User: The target is an archaeal ArnR1-like winged helix-turn-helix domain-containing protein.

Target sequence: MIFVRARGEDGNESGTSKDEPIRRRSSLEIAADMLEAARKGARKTSIMYRANLSHALLQSYLGVLVGEELLNRSGEPERFHLSEKGSKLLRHLQELKRLERAYNRKLELINELLPPNR

Starting minibinder: DGMSDGEKRRFLELERRETKRQMRAVMIEIAEVMMEPPKKSAASASARRRRRAFVLVLILFLLRSMLQ

The predicted pose of the binder on its target:
Amino acid sequence: MIFVRARGEDGNESGTSKDEPIRRRSSLEIAADMLEAARKGARKTSIMYRANLSHALLQSYLGVLVGEELLNRSGEPERFHLSEKGSKLLRHLQELKRLERAYNRKLELINELLPPNR
Amino acid sequence: DGMSDGEKRRFLELERRETKRQMRAVMIEIAEVMMEPPKKSAASASARRRRRAFVLVLILFLLRSMLQ
Repeated sequence: MIFVRARGEDGNESGTSKDEPIRRRSSLEIAADMLEAARKGARKTSIMYRANLSHALLQSYLGVLVGEELLNRSGEPERFHLSEKGSKLLRHLQELKRLERAYNRKLELINELLPPNR
Repeated sequence: DGMSDGEKRRFLELERRETKRQMRAVMIEIAEVMMEPPKKSAASASARRRRRAFVLVLILFLLRSMLQ
């Protein structure tokens, strides 16, 4: 089961050209994307598409999210919805992401105050 | 405004440190939510093992992240 940093997430970088390939997501980022996809209720395939997951990753993460009662499934055909616990987790994950961006932006601004060729 | 580059740098460093502190606080909130037990237990032993592995790995990841 691959939940956190999949063994190859950071290794997606080829080492050839440095067009700075997009980094692979951590398990928390994947979980956040799935919870976001299910905010208004979503079928399994919609979650897979919106969270950009293979079928194998979809099955693994969905089983854990439902088993942890972060998602509830209901209806026919089956839809997945945020539980109260899932909504709390999603809000915190989104807040963490916002704070990470703010932290990185401040680093960029600090570095801009130094001459670039020093 | 009229701040020197040195004053701007110091201000941004203080804000960066505060942002990091807020990140650590949110990570604790995440861990607390993840530790809440489900009201209905998973039926199979393998589902319970996956749940425990999921929780442990994410908590370890958060701890690693906090040390950086």

Every structure here is computed, and every outcome comes from comparing predicted interfaces rather than from measurement.

What does M23W+E36W do to the binder?

Expert: It underperforms the starting design in silico and is dropped. In the binder's first helix, Met23 lies against the target's Leu96, Leu99, Glu100 and Tyr103, whereas the rigid tryptophan reaches only the leucines. In the binder's loop, Trp36 gives up Glu36's salt bridge to target Lys88 and backbone hydrogen bond to Lys85. Either substitution could be responsible.

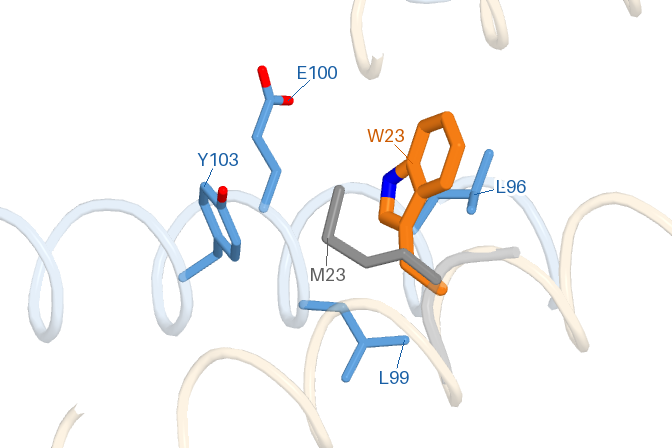
M23W beside target Leu96, Leu99, Glu100 and Tyr103, with the old side chain gray, the new one orange and target residues blue. The close-ups each come from a single predicted structure, whose polar contacts are dashed; the discussion ignores those that don't recur across predictions.

User: What about V26T?

Expert: The ranking holds steady, so the starting design remains the current lead. Threonine has nearly the shape of valine and meets the same target residues, His92, Glu95 and Leu96. This partly polar patch seems to tolerate a hydroxyl.

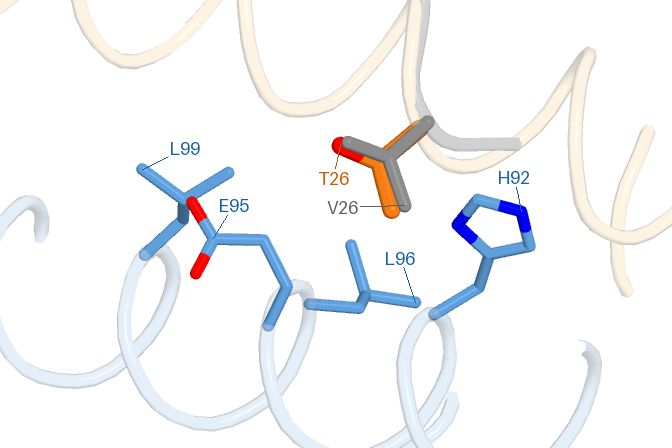
V26T with target His92, Glu95, Leu96 and Leu99.

User: And V57I, in the second helix?

Expert: It makes no real difference and is not kept. Val57 only grazes target Phe3, and the longer isoleucine finds no lasting partner, so this position appears peripheral.

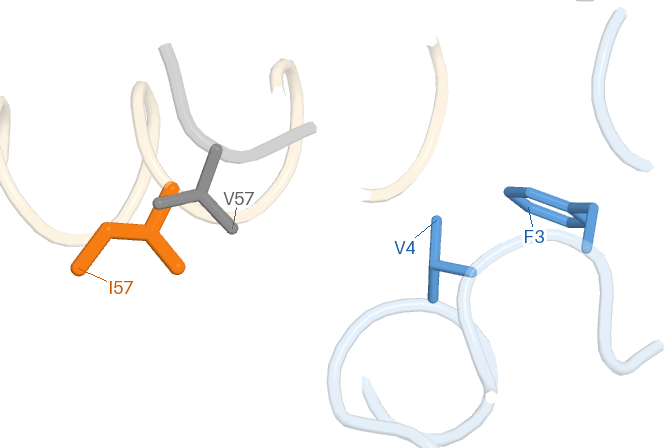
V57I near target Phe3 and Val4.

User: How does E36Q fare?

Expert: It ties with the current lead, which stays. Neutral glutamine loses the salt bridge to target Lys88 but retains the backbone hydrogen bond to Lys85. The charge pair therefore looks dispensable.

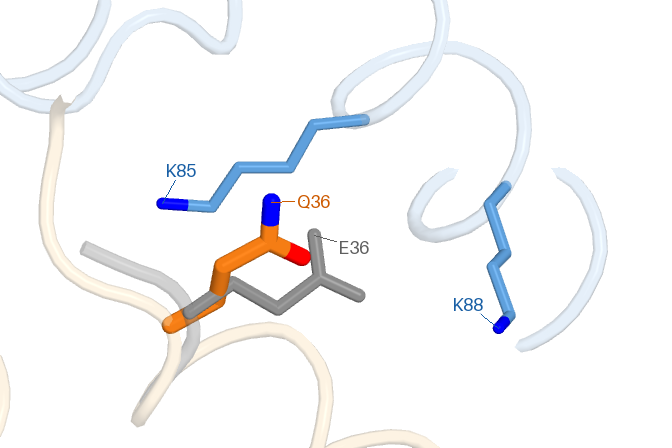
E36Q with target Lys85 and Lys88.

User: What happens with E15V?

Expert: This variant ranks lower and is set aside. Glu15, in the first helix, rests against target Lys106, and valine touches Tyr103 as well. However, the binder settles differently, and although it picks up contacts elsewhere, its Leu12 leaves target Leu109 and its Glu13 leaves Ile110. An acidic side chain beside the lysine may help keep this stretch aligned.

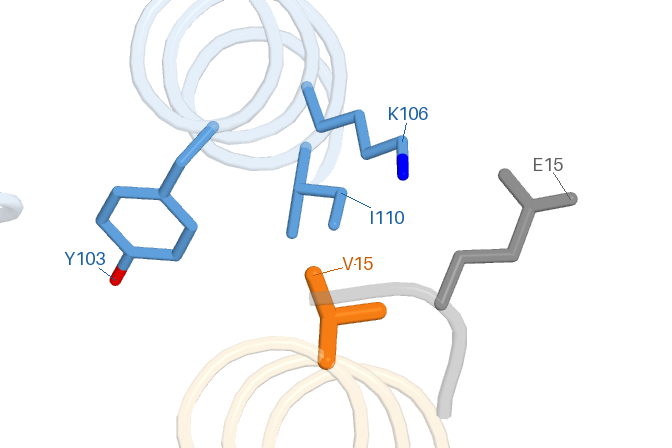
E15V with target Tyr103, Lys106 and Ile110.

User: What does Q22M do?

Expert: It leaves the ranking unchanged and is not carried forward. Both side chains lie against target Leu99, and making that contact more hydrophobic brings no evident benefit.

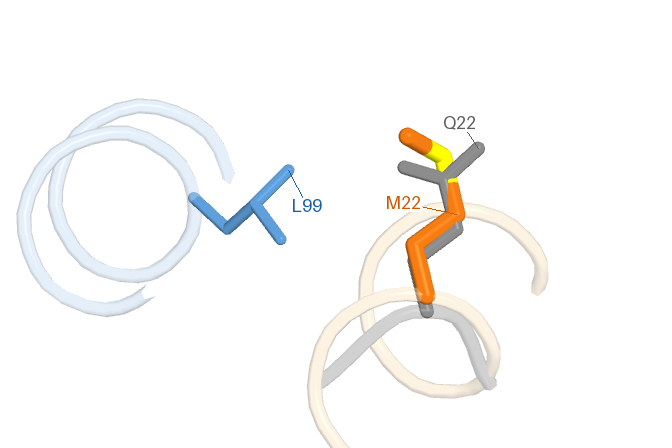
Q22M beside target Leu99.

User: And K39H, in the loop?

Expert: The result is level with the current lead, so nothing is adopted. Lysine and histidine both make a backbone hydrogen bond to target Glu69, which probably explains why the side chain matters little.

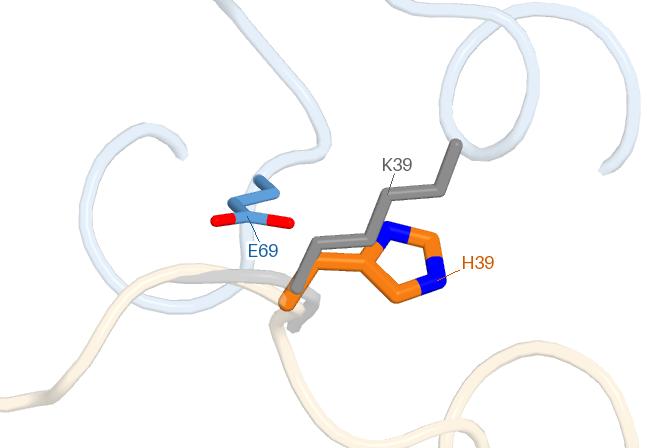
K39H beside target Glu69.

User: How about E15L+V26S?

Expert: The pair underperforms by a wide margin in silico and is discarded. Like valine, leucine at 15 touches target Tyr103 and Lys106 while the binder's Leu12 and Glu13 lose their hold on Leu109 and Ile110. The small Ser26 keeps target Leu96 but no longer reaches His92 or Glu95. Both substitutions plausibly contribute, though their shares are unknown.

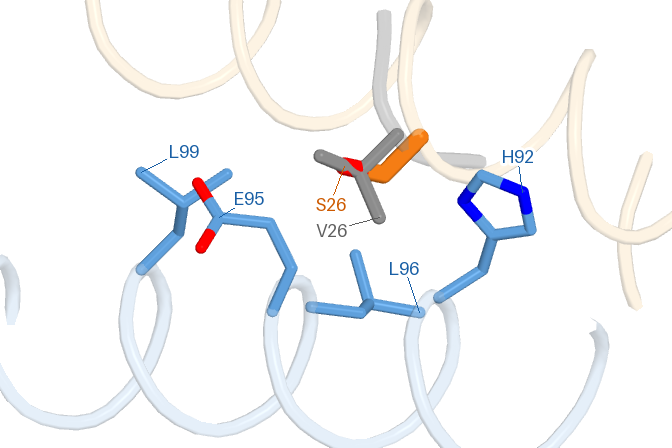
V26S with target His92, Glu95, Leu96 and Leu99.

User: What comes of D5Y+R9I?

Expert: It ranks alongside the current lead without replacing it. Near the start of the first helix, Tyr5 leans on target Leu113, which Asp5 only brushed. Ile9 also touches Leu113, but lacks Arg9's hydrogen bond to that residue's backbone and its contact with Ile110. The gain and loss may cancel.

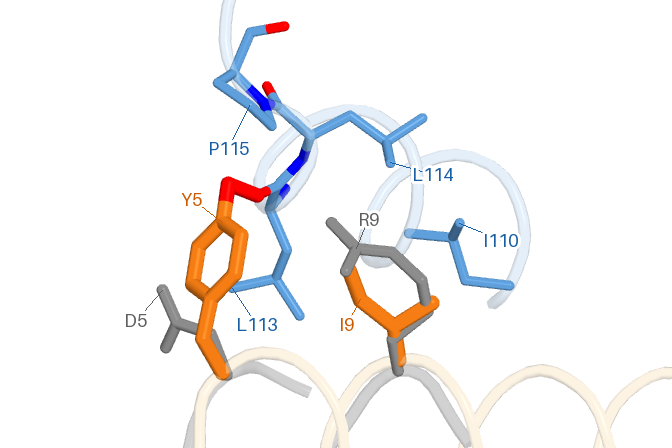
D5Y and R9I with target Ile110, Leu113, Leu114 and Pro115.

User: What about I30D+L62H?

Expert: It ranks far lower and is dropped. Ile30, in the first helix, nestles among target Leu89, His92, Leu93 and Leu96, while Leu62, in the second, touches target Leu28. The variant cannot be placed reliably, so its contacts are unknown. Burying a charge among leucines is a likely problem, but the polar histidine could also hurt.

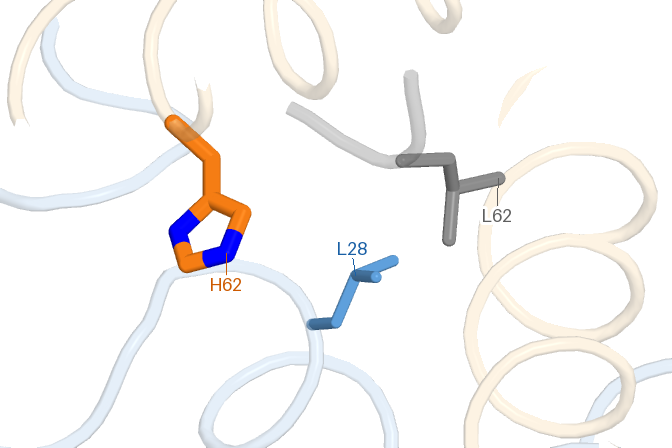
L62H near target Leu28, with the variant laid onto the earlier design's pose.

User: And R51P+A53I?

Expert: There is no appreciable change, and the current lead stands. Proline removes the salt bridge between the second helix's Arg51 and target Glu68, and neither alanine nor isoleucine at 53 engages the target. That bridge seems inessential, although new contacts from binder Met34 to target Leu70 and Leu89 may compensate.

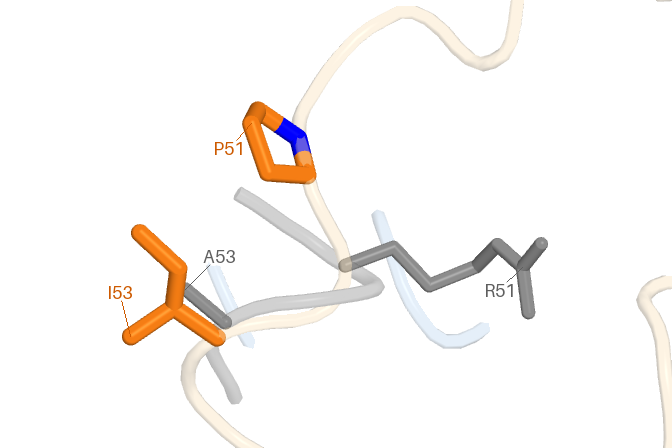
R51P and A53I, with the old binder laid onto the new pose and no target residue close enough to draw.

User: How does D5L+M23H compare?

Expert: It underperforms in silico and is not retained. Leu5 gains contact with target Leu113, but His23 loses Glu100 and Tyr103, just as tryptophan did. The recurring loss suggests that flexible methionine spans this patch better than a ring, though neither variant isolates position 23.

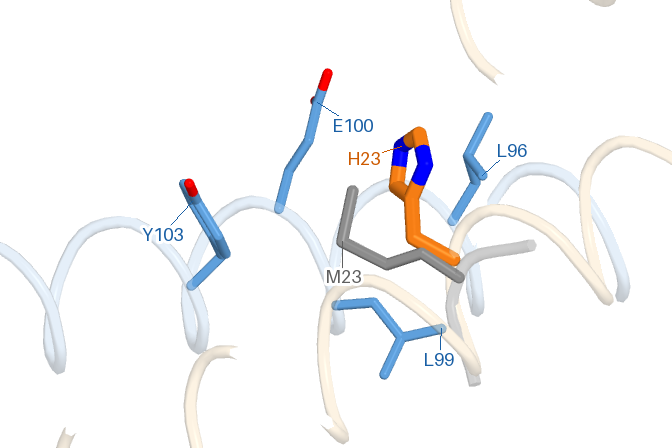
M23H with target Leu96, Leu99, Glu100 and Tyr103.

User: What does I30P+A53H do?

Expert: It falls far down the ranking and is rejected, with no trustworthy binding arrangement predicted. Ala53 has no regular target partner, so suspicion falls mainly on Pro30. Proline would probably distort the helix and fail to fill Ile30's place among the target leucines.

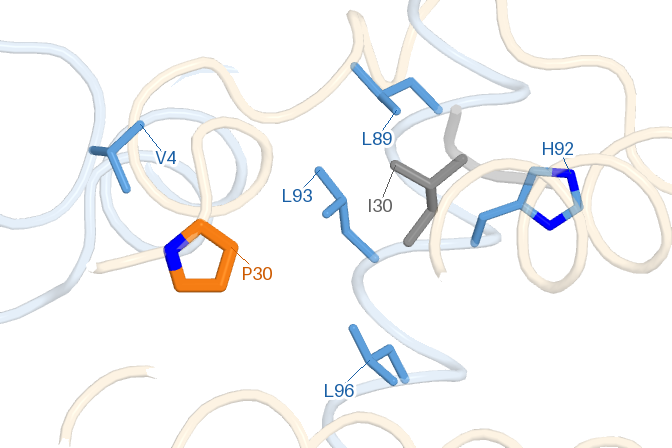
I30P with target Val4, Leu89, His92, Leu93 and Leu96, the variant laid onto the earlier design's pose.

User: And M34E+E36W?

Expert: This variant ranks much lower, leaving the current lead in place. Met34, late in the first helix, only skims target Glu68, Lys85 and Leu89. Glutamate there forms a salt bridge with Lys85 but sits close to the like-charged Glu68. Trp36 comes away from the target, and binder Ile30 loses Leu93 and Leu96. Repulsion and a loosened loop may together unsettle that hydrophobic cluster.

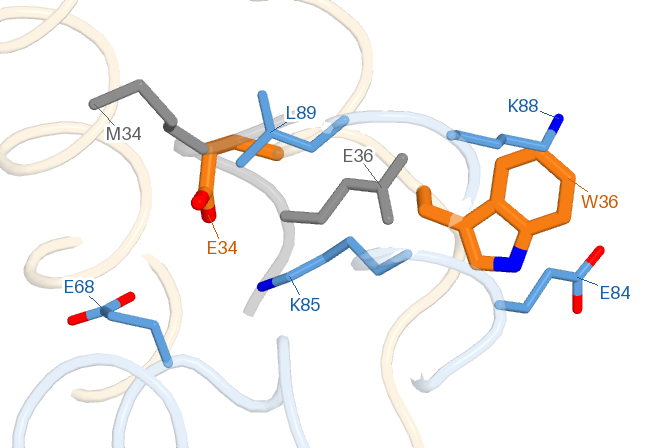
M34E and E36W with target Glu68, Glu84, Lys85, Lys88 and Leu89.

User: What happens with R16D+T19K?

Expert: It underperforms heavily in silico and is dropped. Arg16 hydrogen-bonds to target Tyr103 and stretches along Lys106 and Leu107, while the short aspartate keeps only its interactions with Tyr103. Lys19 also touches Tyr103 but loses Thr19's contact with Leu99. The binder repositions, and a new salt bridge from its Glu15 to target Lys106 apparently cannot offset the lost packing.

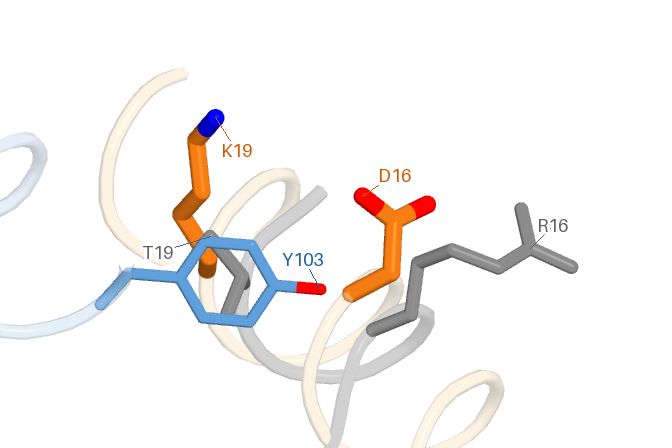
R16D and T19K near target Tyr103, with the old binder laid onto the new pose.

User: How about K20R?

Expert: The two designs are comparable, so Lys20 stays. Either long, basic side chain can lie against target Tyr103 from this first-helix position.

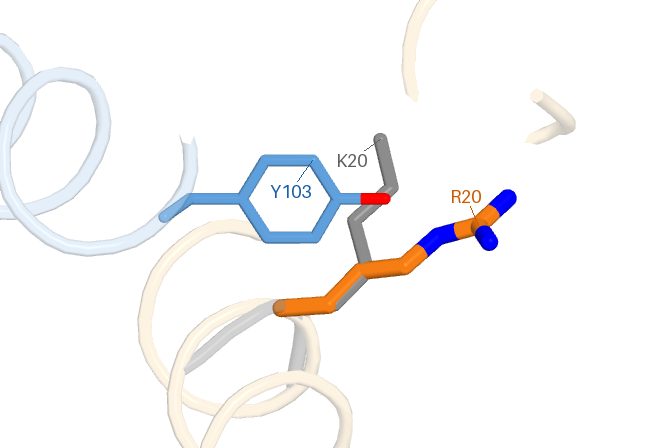
K20R beside target Tyr103.

User: What does V26T+R51G do?

Expert: It outperforms the starting design in silico and becomes the current lead. Thr26 preserves valine's contacts with target His92, Glu95 and Leu96. Gly51 gives up the salt bridge to target Glu68, and the binder's Arg52 now touches that residue, although it also nears the like-charged Lys85. Since V26T alone was neutral, Gly51 probably matters, alone or together with Thr26. The contacts do not clearly explain the gain.

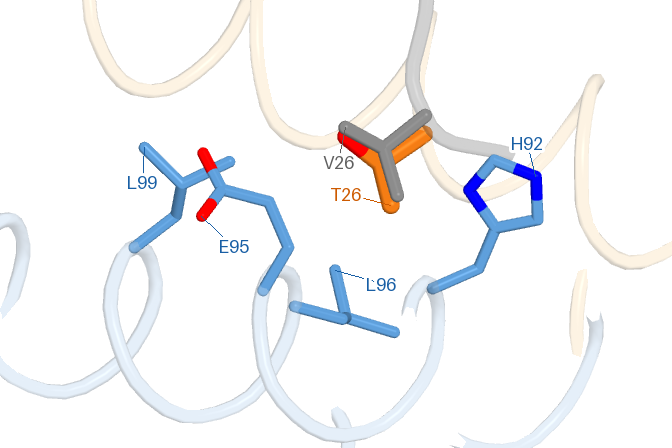
V26T with target His92, Glu95, Leu96 and Leu99.

User: And F54W?

Expert: It ranks higher and takes over as the current lead, carrying Thr26 and Gly51 with it. In the preceding design, Phe54 of the second helix touches target Tyr61 and Val64. Tryptophan leaves Tyr61 but spreads across Ala31, Val64, Leu65 and Leu70, and hydrogen-bonds to Ser27. Its larger ring, with an NH that phenylalanine lacks, seems well suited to a hydrophobic pocket with a polar rim.

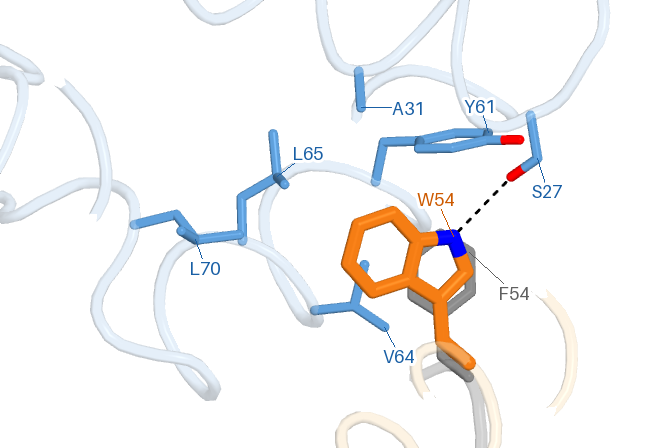
F54W with target Ser27, Ala31, Tyr61, Val64, Leu65 and Leu70.

User: What about L62W?

Expert: It ranks far below the current lead and is not kept. Trp62 retains leucine's contact with target Leu28 and adds Leu96. However, binder Trp54 loses its hydrogen bond to Ser27 and its contact with Leu70, and binder Phe61 parts from target Ile2. The extra bulk may push the second helix out of its fit.

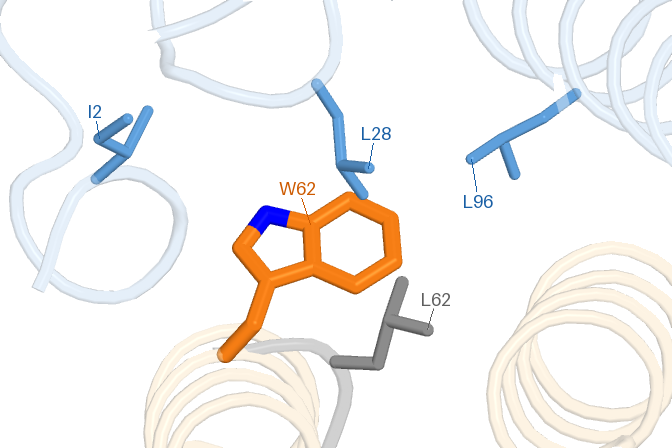
L62W with target Ile2, Leu28 and Leu96.

User: Which design is best overall, and what does this target want from a binder?

Expert: The best carries V26T+R51G+F54W. It outperforms the start in silico, and its interface is predicted with confidence.

Final sequence: DGMSDGEKRRFLELERRETKRQMRATMIEIAEVMMEPPKKSAASASARRRGRAWVLVLILFLLRSMLQ

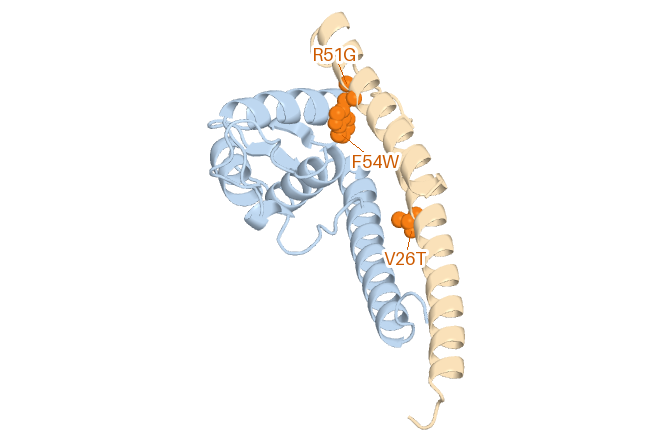
The final complex, with the target pale blue, the binder pale orange and side chains that differ from the start as orange spheres.

The predictions favor a first helix that lies closely along the target from Lys85 to Leu113. On the binder, that means hydrophobic Ile30 among the target's leucines, flexible Met23 reaching from Leu96 to Tyr103, long Arg16 and compact Thr19 around Tyr103, and acidic Glu15 beside Lys106. Position 26 suits valine or threonine. Apart from positions 15 and 26, these preferences rest on paired substitutions and are less certain.

In the second helix, the predictions favor Trp54 for both packing and hydrogen bonding, a moderately sized Leu62 against target Leu28, and Gly51, at least alongside Thr26. The loop holds target Lys85 and Glu69 through backbone hydrogen bonds, and binder positions 20, 22, 36, 39 and 57 each tolerate a substitution.

The predictions argue against hydrophobic residues at 15 and tryptophan at 62. From paired variants, they also caution against aspartate or proline at 30, rings at 23, serine at 26, aspartate at 16 with lysine at 19, glutamate at 34 and tryptophan at 36. A new contact is expected to help binding only if the surrounding fit survives.